# Reading an antibody interface with ferredoxin

An arginine in a loop of ferredoxin, the target here, forms salt bridges with both chains of an antibody Fv. The rest of the site combines neighboring loops with a helix.

Target sequence: MAKINVKGYGTYTIENGTKLVNALEDHGVDILHRCGGKARCTTCRVEVLAGDLGAMNEMEQALIQSKGLPDNVRLSCQVTVQEDADIVPVMTVQKDGLDPGPRPAE

Starting design: VH: QVQLVQSGAEVKKPGASVKVSCKGSGYNFTKHFIHWVRQAPGQRLEWIGEIFPKFSVTKYNQKFKGRVTLTVDISASTAYMELSSLRSEDTAVYYCARMGFESDQDIWGQGTLVTVSS VL: DVVMTQSPLSLPVTPGEPASISCRSSQSLQIDYDNDGLNWYLQKPGQSPQLLIYGGSNRASGVPDRFSGSGSGTDFTLKISRVEAEDVGVYYCMQDLEDPYTFGQGTKVEIK

A model of the two together, with the target as the first chain:
């Protein structure tokens, strides 16, 4: 179990090995994932304020590098929860006025 | 000058394979996706897949998964597309492209005609 | 797959006159407030495709300002304010939000 603090929402206890974007959505965080978690868009991005979301897989690294995203950004659709972290969802239904998109594969 | 230069036209029989090369120059080859797109005569453009050279991370159009393989040779700044089990409907011009890096312009290869006939 | 539908498929034009091409997607392409996963390409005779518009409405580098893109969500329009002879070719819309990337049928623009 890992504790994920989501700024503006709450702190959630999430089972290790769970895909972060799906865990956030299941806890009522309205994070966007417009491409359905396929590492095509960056709407599922989170900023890491504290803690560690673990190693990036190669698909996440490729998209971050090709888009020039900041060092403190992770793609929640490519993250498997393993450790405690404090994060900020960057794009949300409430802020951005879009439906979240197709649910990412587990 | 940034450019993508592709290998020459190919004529193949049904059931064969073809491997098209795409050499990049004038930019950091390892840090940009290379996309592959084809266009059959008189038809729309059709996306085949992409590769990120630094990690050899690929995505394929499901239509071609199982018959297409994308690879790179970083030391030669060259991407490759191999299409196996060729059919007559695979007759097309095959393009490689470095598609937009944030408000950039695309860079497209000149195209490679692959003709599949018996 | 996201289906992209263009209208018209053939567009004969007189130089100096405006032209307008429609593109519809089978699902919303909206990414954020200002951007859609919708691009416009021109393929001139015998040439590779060239990017005209990205993100729904942004002109690519080096593209003349007579080209403009508008629309959002599922409905998009490419306009050429005054067609020039060099603008002939086939125009494609393309979505890059969902796998696989998909193109419209093409709109052949030619001088009448």
């Amino acid at each position: 179990m890992a504790k994920i603090n989501v700024k503006g929402y709450g702190t959630y206890t999430i089972e290790n090995g769970t895909k972060l974007v799906n865990a956030l959505e299941d806890h009522g965080v309205d994070i966007l994932h417009r491409c359905g978690g396929k590492a095509r868009c960056t709407t599922c991005r989170v900023e890491v304020l504290a803690g560690d979301l673990g190693a990036m897989n190669e698909m996440e690294q490729a998209l971050i590098q090709s888009k020039g995203l900041p060092d403190n950004v992770r793609l929640s659709c490519q993250v498997t929860v393993q450790e405690d972290a404090d994060i900020v969802p960057v794009m949300t239904v409430q802020k951005d006025g879009l439906d979240p998109g197709p649910r990412p594969a587990e | 000058q940034v450019q993508l230069v592709q290998s020459g036209a190919e004529v193949k029989k049904p059931g064969a394979s073809v491997k098209v090369s795409c050499k990049g120059s004038g930019y950091n080859f390892t840090k940009h996706f290379i996309h592959w797109v084809r266009q059959a005569p008189g038809q729309r453009l059709e996306w085949i897949g992409e590769i990120f050279p630094k990690f050899s991370v690929t995505k394929y159009n499901q239509k071609f998964k199982g018959r297409v393989t994308l690879t790179v040779d970083i030391s030669a700044s060259t991407a490759y597309m191999e299409l196996s089990s060729l059919r007559s409907e695979d007759t097309a011009v095959y393009y490689c492209a470095r598609m937009g890096f944030e408000s950039d312009q695309d860079i497209w290869g000149q195209g490679t005609l692959v003709t599949v006939s018996s | 797959d996201v289906v992209m539908t263009q209208s018209p498929l053939s567009l004969p034009v007189t130089p100096g006159e405006p032209a307008s091409i429609s593109c519809r997607s089978s699902q919303s392409l909206q990414i954020d407030y200002d951007n859609d996963g919708l691009n416009w390409y021109l393929q001139k005779p015998g040439q590779s495709p060239q990017l005209l518009i990205y993100g729904g409405s942004n002109r690519a580098s080096g593209v003349p300002d007579r080209f403009s893109g508008s629309g959002s969500g599922t409905d998009f329009t490419l306009k050429i304010s005054r067609v020039e002879a060099e603008d002939v070719g086939v125009y494609y819309c393309m979505q890059d939000l969902e796998d696989p990337y998909t193109f419209g049928q093409g709109t052949k623009v030619e001088i009448k």

All structures and outcomes here are computed rather than measured, so each verdict comes from a prediction, not an assay.

The prefixes H: and L: mark the antibody's heavy and light chains, each numbered sequentially, and unprefixed residues belong to ferredoxin. Each round mutates the working design, the best so far, and is compared with it. Only improvements carry forward.

## Round 1: H:Lys59→Tyr

H:Lys59 in CDR-H2 hydrogen-bonds to the Lys38 backbone and rests against Met59 and the likewise positive Arg40. Would a tyrosine variant lose grip on the target?

Prediction: Yes, its grip would loosen greatly. No reliable binding pose emerges. The backbone bond may be worth more than any relief from charge repulsion.

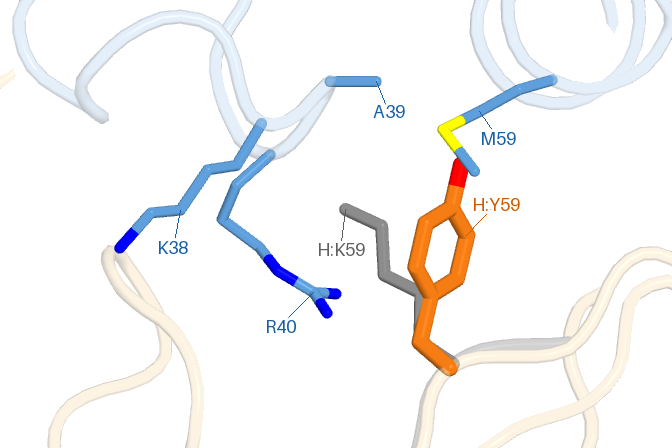
H:Lys59→Tyr laid onto the earlier pose, with the old side chain gray, the new one orange, and target residues Lys38, Ala39, Arg40 and Met59 blue. Here and below, any dashes link polar atoms that lie close in one sampled model; the description keeps to bonds found in a majority of the models.

## Round 2: L:Leu97→Glu

L:Leu97 in CDR-L3 lies against Cys35. Would you expect glutamate to loosen the binder's hold?

Prediction: Yes, the modelled hold loosens sharply. The new contacts are uncertain, but burying a charge where a nonpolar side chain fits is probably costly.

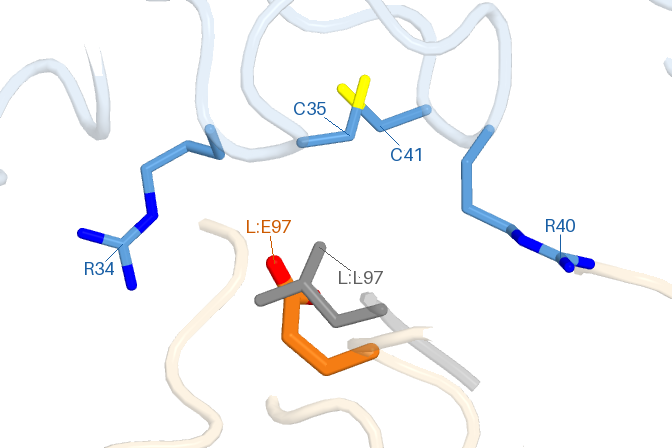
L:Leu97→Glu with Arg34, Cys35, Arg40 and Cys41.

## Round 3: H:Phe33→Met

H:Phe33 in CDR-H1 covers Ala62 and Ser66 on the helix. Does methionine here do anything to binding at all?

Prediction: Yes, it greatly weakens computed binding. The antibody cannot be placed with confidence. A flexible chain may cover these small residues less well than a flat ring.

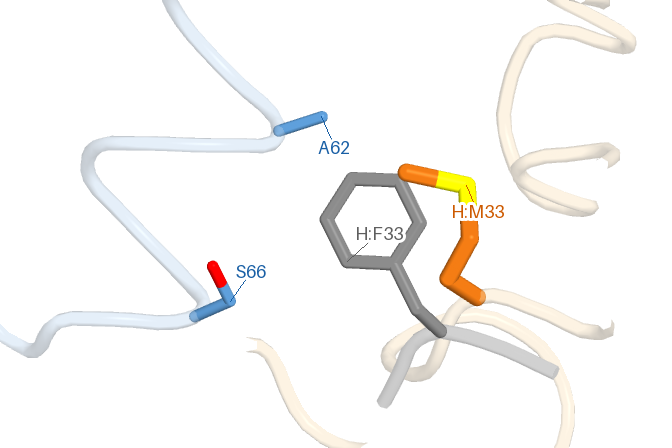
H:Phe33→Met with Ala62 and Ser66.

## Round 4: L:Gln30→Asn

L:Gln30 in CDR-L1 makes a backbone hydrogen bond to Arg34 and touches the target's Leu98. If it became asparagine, would binding suffer?

Prediction: Yes, binding is expected to suffer. The pose is unsettled. Asparagine keeps the amide but is one carbon shorter, so reach may matter.

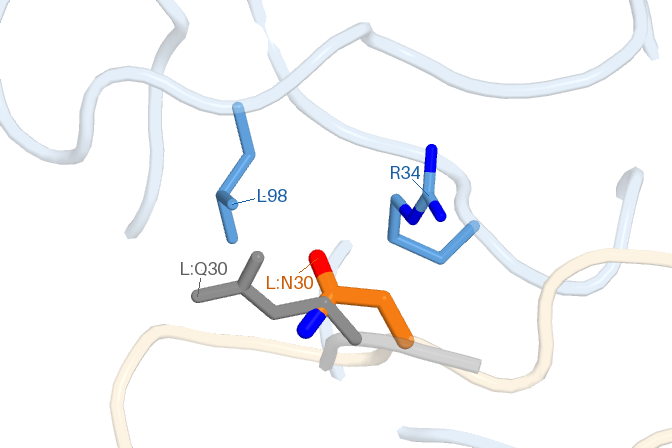
L:Gln30→Asn with Arg34 and Leu98.

## Round 5: L:Glu98→Arg

L:Glu98 in CDR-L3 forms a salt bridge with Lys38. Would an arginine variant lose grip?

Prediction: Yes, its predicted grip loosens. There is no dependable pose to inspect, though a positive charge beside Lys38 plausibly brings repulsion.

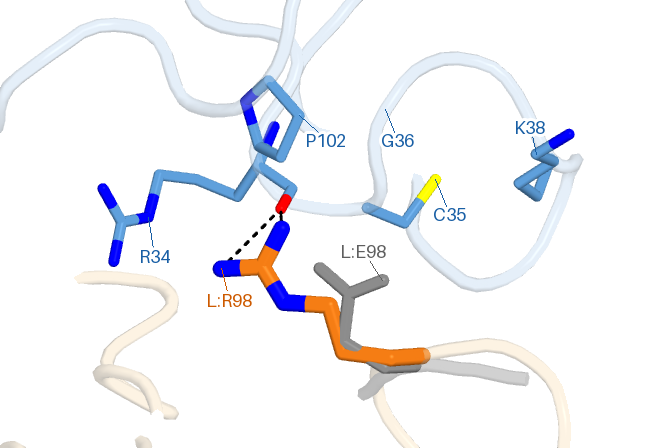
L:Glu98→Arg with Cys35, Lys38 and Pro102.

## Round 6: L:Asp32→Ser

L:Asp32 in CDR-L1 sits against Met91. Would you expect serine to loosen the hold?

Prediction: No, it tightens the modelled hold and joins the working design. Serine only grazes Met91 and Leu98, so the gain may come from removing a charge beside nonpolar residues.

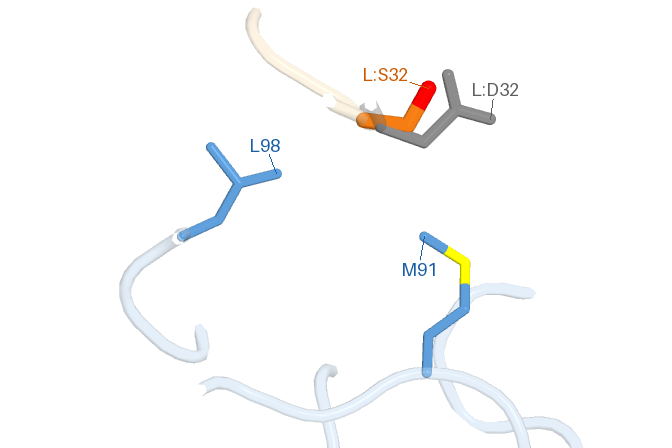
L:Asp32→Ser with Met91 and Leu98.

## Round 7: H:Lys59→Phe

H:Lys59 now bonds to the backbones of both Lys38 and Ala39, while still touching Arg40 and Met59. Does phenylalanine affect binding at all?

Prediction: Yes, it weakens predicted binding severely. No trustworthy pose remains. As with tyrosine, a ring probably cannot replace a slender side chain whose tip donates hydrogen bonds.

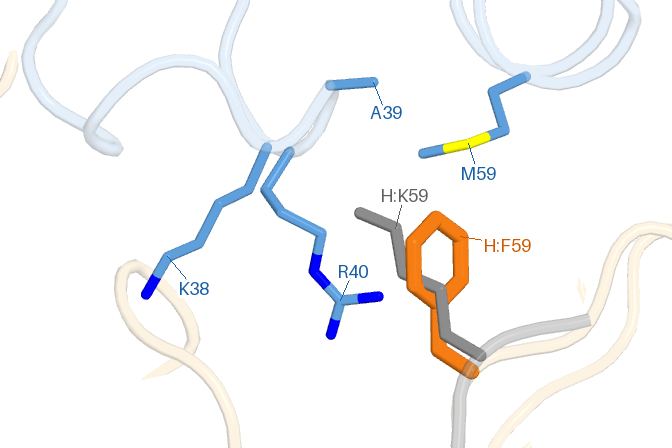
H:Lys59→Phe with Lys38, Ala39, Arg40 and Met59.

## Round 8: H:Phe52→Trp

H:Phe52 in CDR-H2 presses on Ala62 and Ser66. If it became tryptophan, would binding suffer?

Prediction: Yes, computed binding suffers badly. The geometry is uncertain, but the larger ring may not fit so close to the helix.

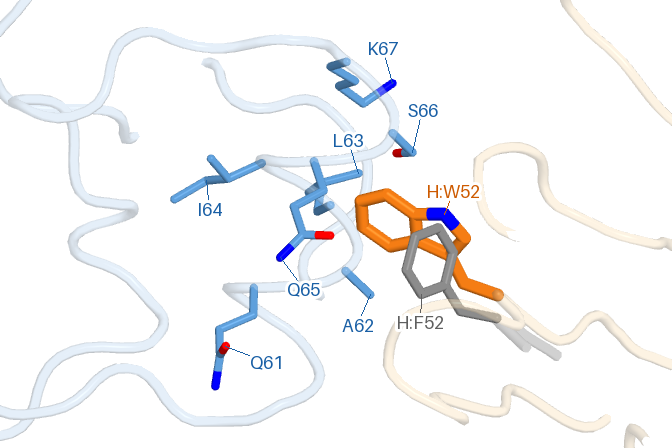
H:Phe52→Trp laid onto the earlier pose, with Ala62, Gln65 and Ser66.

## Round 9: L:Glu98→Phe

L:Glu98 still pairs with Lys38. If the phenylalanine variant were made, would it lose grip?

Prediction: No, its modelled grip tightens greatly, and the mutation is kept. The ring settles against Cys35 and Pro102. This nonpolar contact apparently outweighs the loss of both the salt bridge and the bond from H:Lys59 to Ala39.

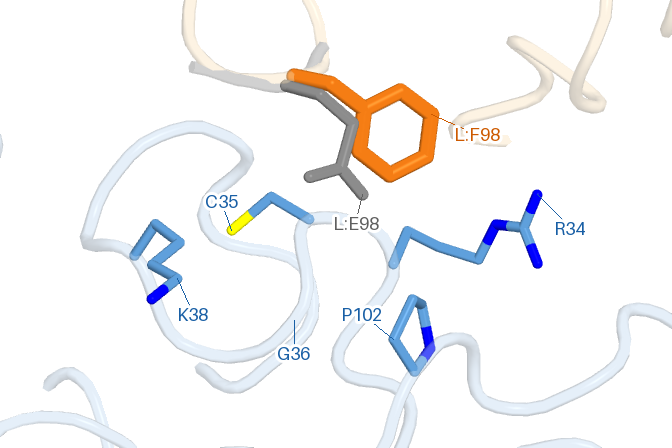
L:Glu98→Phe with Cys35, Lys38 and Pro102.

## Round 10: L:Asp99→Tyr

L:Asp99 in CDR-L3 makes a salt bridge to Arg40. Would you expect tyrosine to loosen the hold?

Prediction: Yes, the computed hold loosens. Tyrosine leans on Lys38 and Arg40, and contacts with Arg40 and Lys67 appear elsewhere. However, H:Glu50 also loses its bridge to Arg40, and H:Lys59 its bond to Lys38. The added contacts seem a poor substitute for that polar network.

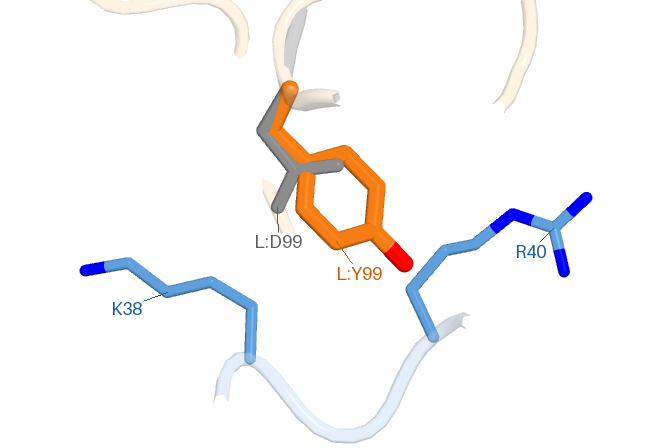
L:Asp99→Tyr with Lys38 and Arg40.

## Round 11: H:Thr58→Pro, L:Ile31→Leu and L:Asp96→Leu

H:Thr58 in CDR-H2 has no consistent target contact. L:Ile31 in CDR-L1 brushes Arg34, Cys41, Thr43, Met91 and Leu98, while L:Asp96 in CDR-L3 grazes Arg40. Do these mutations do anything to binding?

Prediction: Yes, together they greatly weaken predicted binding. L:Leu31 rests on Arg34, and the other two make no lasting contact. The contacts do not explain the drop, and no single mutation can be blamed.

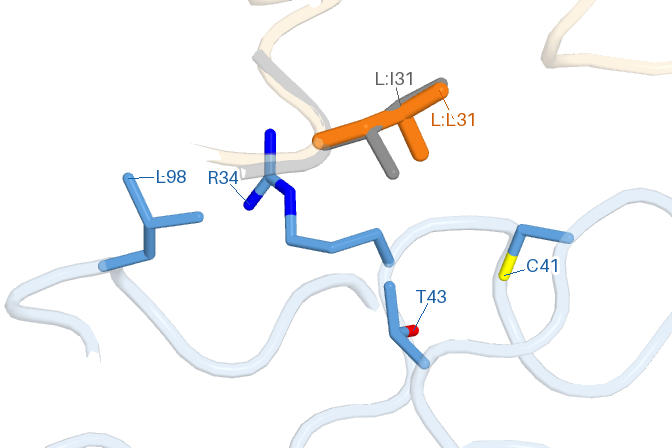
L:Ile31→Leu with Arg34, Cys41, Thr43 and Leu98.

## Round 12: H:Phe55→Tyr

H:Phe55 in CDR-H2 lies along Glu58, Gln61, Ala62 and Gln65. If it became tyrosine, would binding suffer?

Prediction: Yes, modelled binding suffers. Tyrosine gains hydrogen bonds to Gln61 and Gln65 but leaves Ala62, and H:Phe52 comes off Ser66. Close packing on this helix may matter more than extra polar bonds.

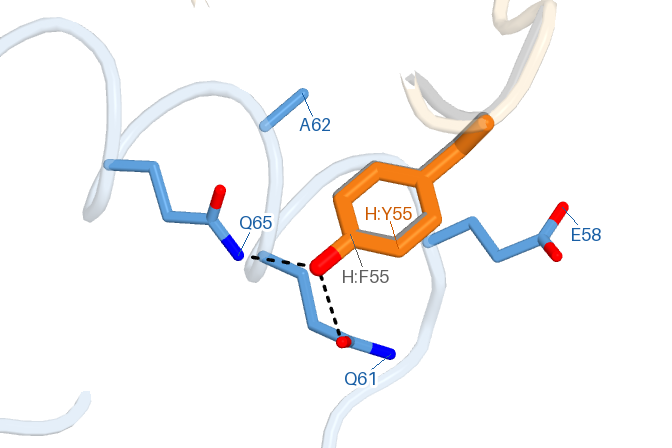
H:Phe55→Tyr with Glu58, Gln61, Ala62 and Gln65.

## Round 13: L:Asp99→Ser

L:Asp99 bridges to Arg40 in the working design. Would a serine variant lose grip?

Prediction: Yes, its grip is expected to loosen sharply. No convincing pose is found. Both small and large neutral replacements fare worse, suggesting that the negative charge matters.

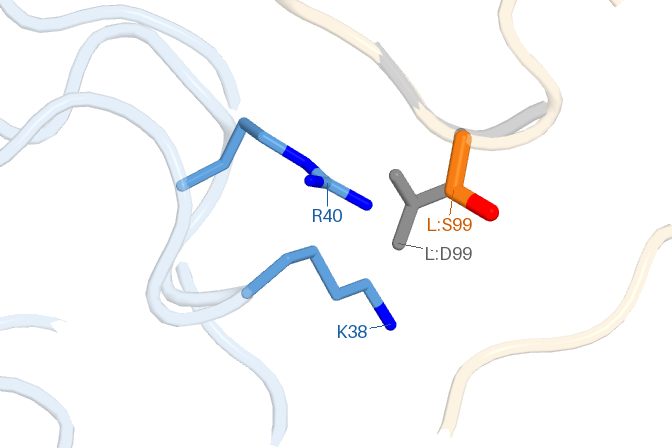
L:Asp99→Ser laid onto the earlier pose, with Lys38 and Arg40.

## Round 14: H:Phe55→Tyr, H:Lys59→Glu and L:Ile31→Ala

H:Phe55 covers the helix, H:Lys59 bonds to the Lys38 backbone, and L:Ile31 skims the target's loops. Would you expect these mutations to loosen the hold?

Prediction: Yes, the computed hold loosens greatly. The pose is unreliable. The tyrosine is unfavorable alone, and glutamate cannot donate lysine's hydrogen bond, but each mutation's share is unknown.

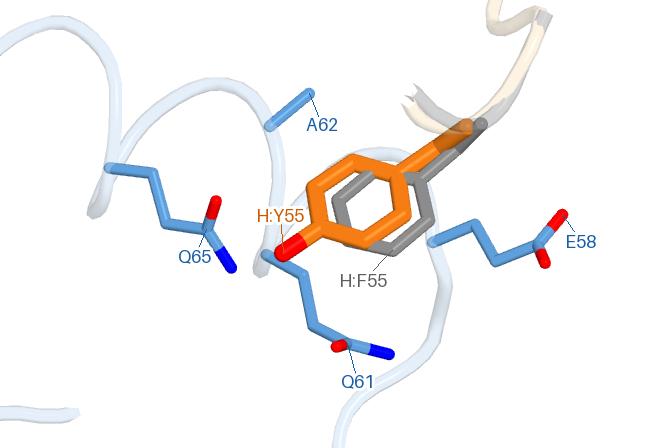
H:Phe55→Tyr laid onto the earlier pose, with Glu58, Gln61, Ala62 and Gln65.

## Round 15: H:Phe101→Lys, L:Ile31→Glu and L:Tyr101→Leu

H:Phe101 in CDR-H3 rests on Lys67, and L:Ile31 lightly touches the loops. L:Tyr101 in CDR-L3 lies against Arg40 and hydrogen-bonds to it. Do these mutations change binding at all?

Prediction: Yes, they strengthen predicted binding, and all three are kept. L:Leu101 stays against Arg40 without the hydrogen bond, L:Glu31 makes only glancing contacts, and H:Lys101 sits near the like-charged Lys67. H:Lys59 regains its Ala39 bond and stops pressing on Arg40. These contacts offer no clear explanation, and the credit belongs to the set.

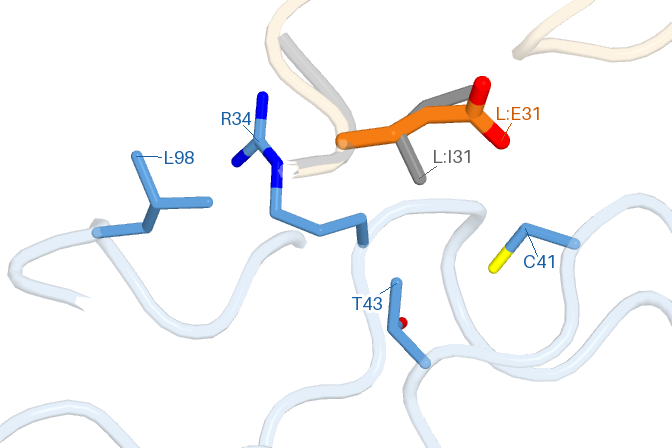
L:Ile31→Glu with Arg34, Cys41, Thr43 and Leu98.

## Round 16: H:Lys54→Leu, H:Val57→Leu and H:Thr58→Phe

In CDR-H2, H:Lys54 hydrogen-bonds to Gln65, H:Val57 sits on Glu58 and Met59, and H:Thr58 now grazes Met59. If these mutations were made, would binding suffer?

Prediction: Yes, modelled binding suffers heavily. H:Leu57 keeps valine's partners, but H:Leu54 scarcely reaches Gln65 and H:Phe58 finds no stable contact. H:Phe52 loses Ser66, H:Phe55 loses Gln65, and H:Lys59 loses Ala39, suggesting that the combination shifts the whole loop.

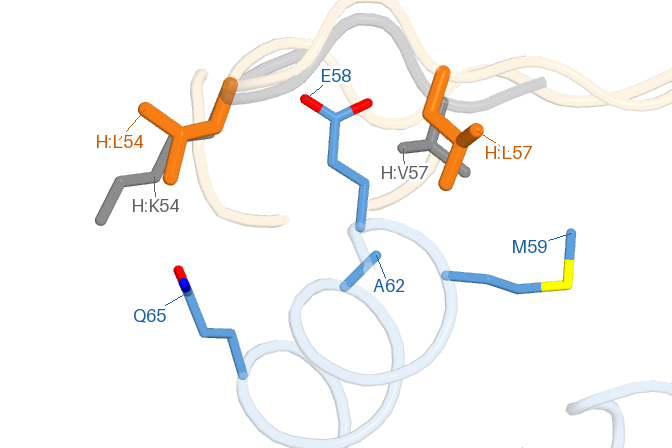
H:Val57→Leu and H:Lys54→Leu with Glu58, Met59, Ala62 and Gln65.

## Round 17: H:Lys31→Ser

H:Lys31 in CDR-H1 just brushes Ser66. Would a serine variant lose grip?

Prediction: No, its computed grip stays about the same, and the working design is unchanged. Serine brushes Ser66 too, so this position probably contributes little.

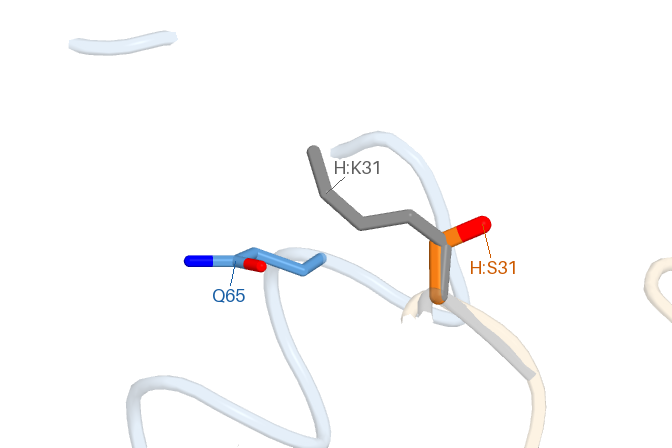
H:Lys31→Ser with Gln65.

## What ferredoxin asks of a binder

The best design overall comes from round 15 and is predicted to bind far better than the start, with a confidently modelled interface. It carries H:Phe101→Lys, L:Ile31→Glu, L:Asp32→Ser, L:Glu98→Phe and L:Tyr101→Leu.

Final design: VH: QVQLVQSGAEVKKPGASVKVSCKGSGYNFTKHFIHWVRQAPGQRLEWIGEIFPKFSVTKYNQKFKGRVTLTVDISASTAYMELSSLRSEDTAVYYCARMGKESDQDIWGQGTLVTVSS VL: DVVMTQSPLSLPVTPGEPASISCRSSQSLQESYDNDGLNWYLQKPGQSPQLLIYGGSNRASGVPDRFSGSGSGTDFTLKISRVEAEDVGVYYCMQDLFDPLTFGQGTKVEIK

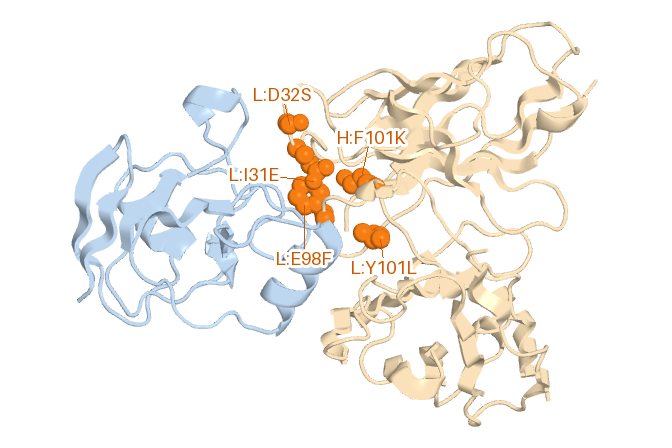
The whole final complex, with ferredoxin pale blue, the antibody pale orange, and side chains that differ from the start as orange spheres.

The predictions favor acidic partners for Arg40, supplied by H:Glu50 and L:Asp99, with H:Lys59 donating hydrogen bonds to the nearby backbone. Along the helix they favor plain aromatic rings at H:Phe33, H:Phe52 and H:Phe55. Around Cys35 they prefer nonpolar side chains, L:Leu97 and L:Phe98. Near Met91 and the target's Leu98, they prefer the small, neutral L:Ser32 and the full reach of L:Gln30.

They disfavor charged side chains against Cys35, rings in place of H:Lys59, and neutral replacements for L:Asp99. They also argue against assuming that a similar side chain is a safe one: each conservative swap tried at the helix-facing phenylalanines weakens predicted binding.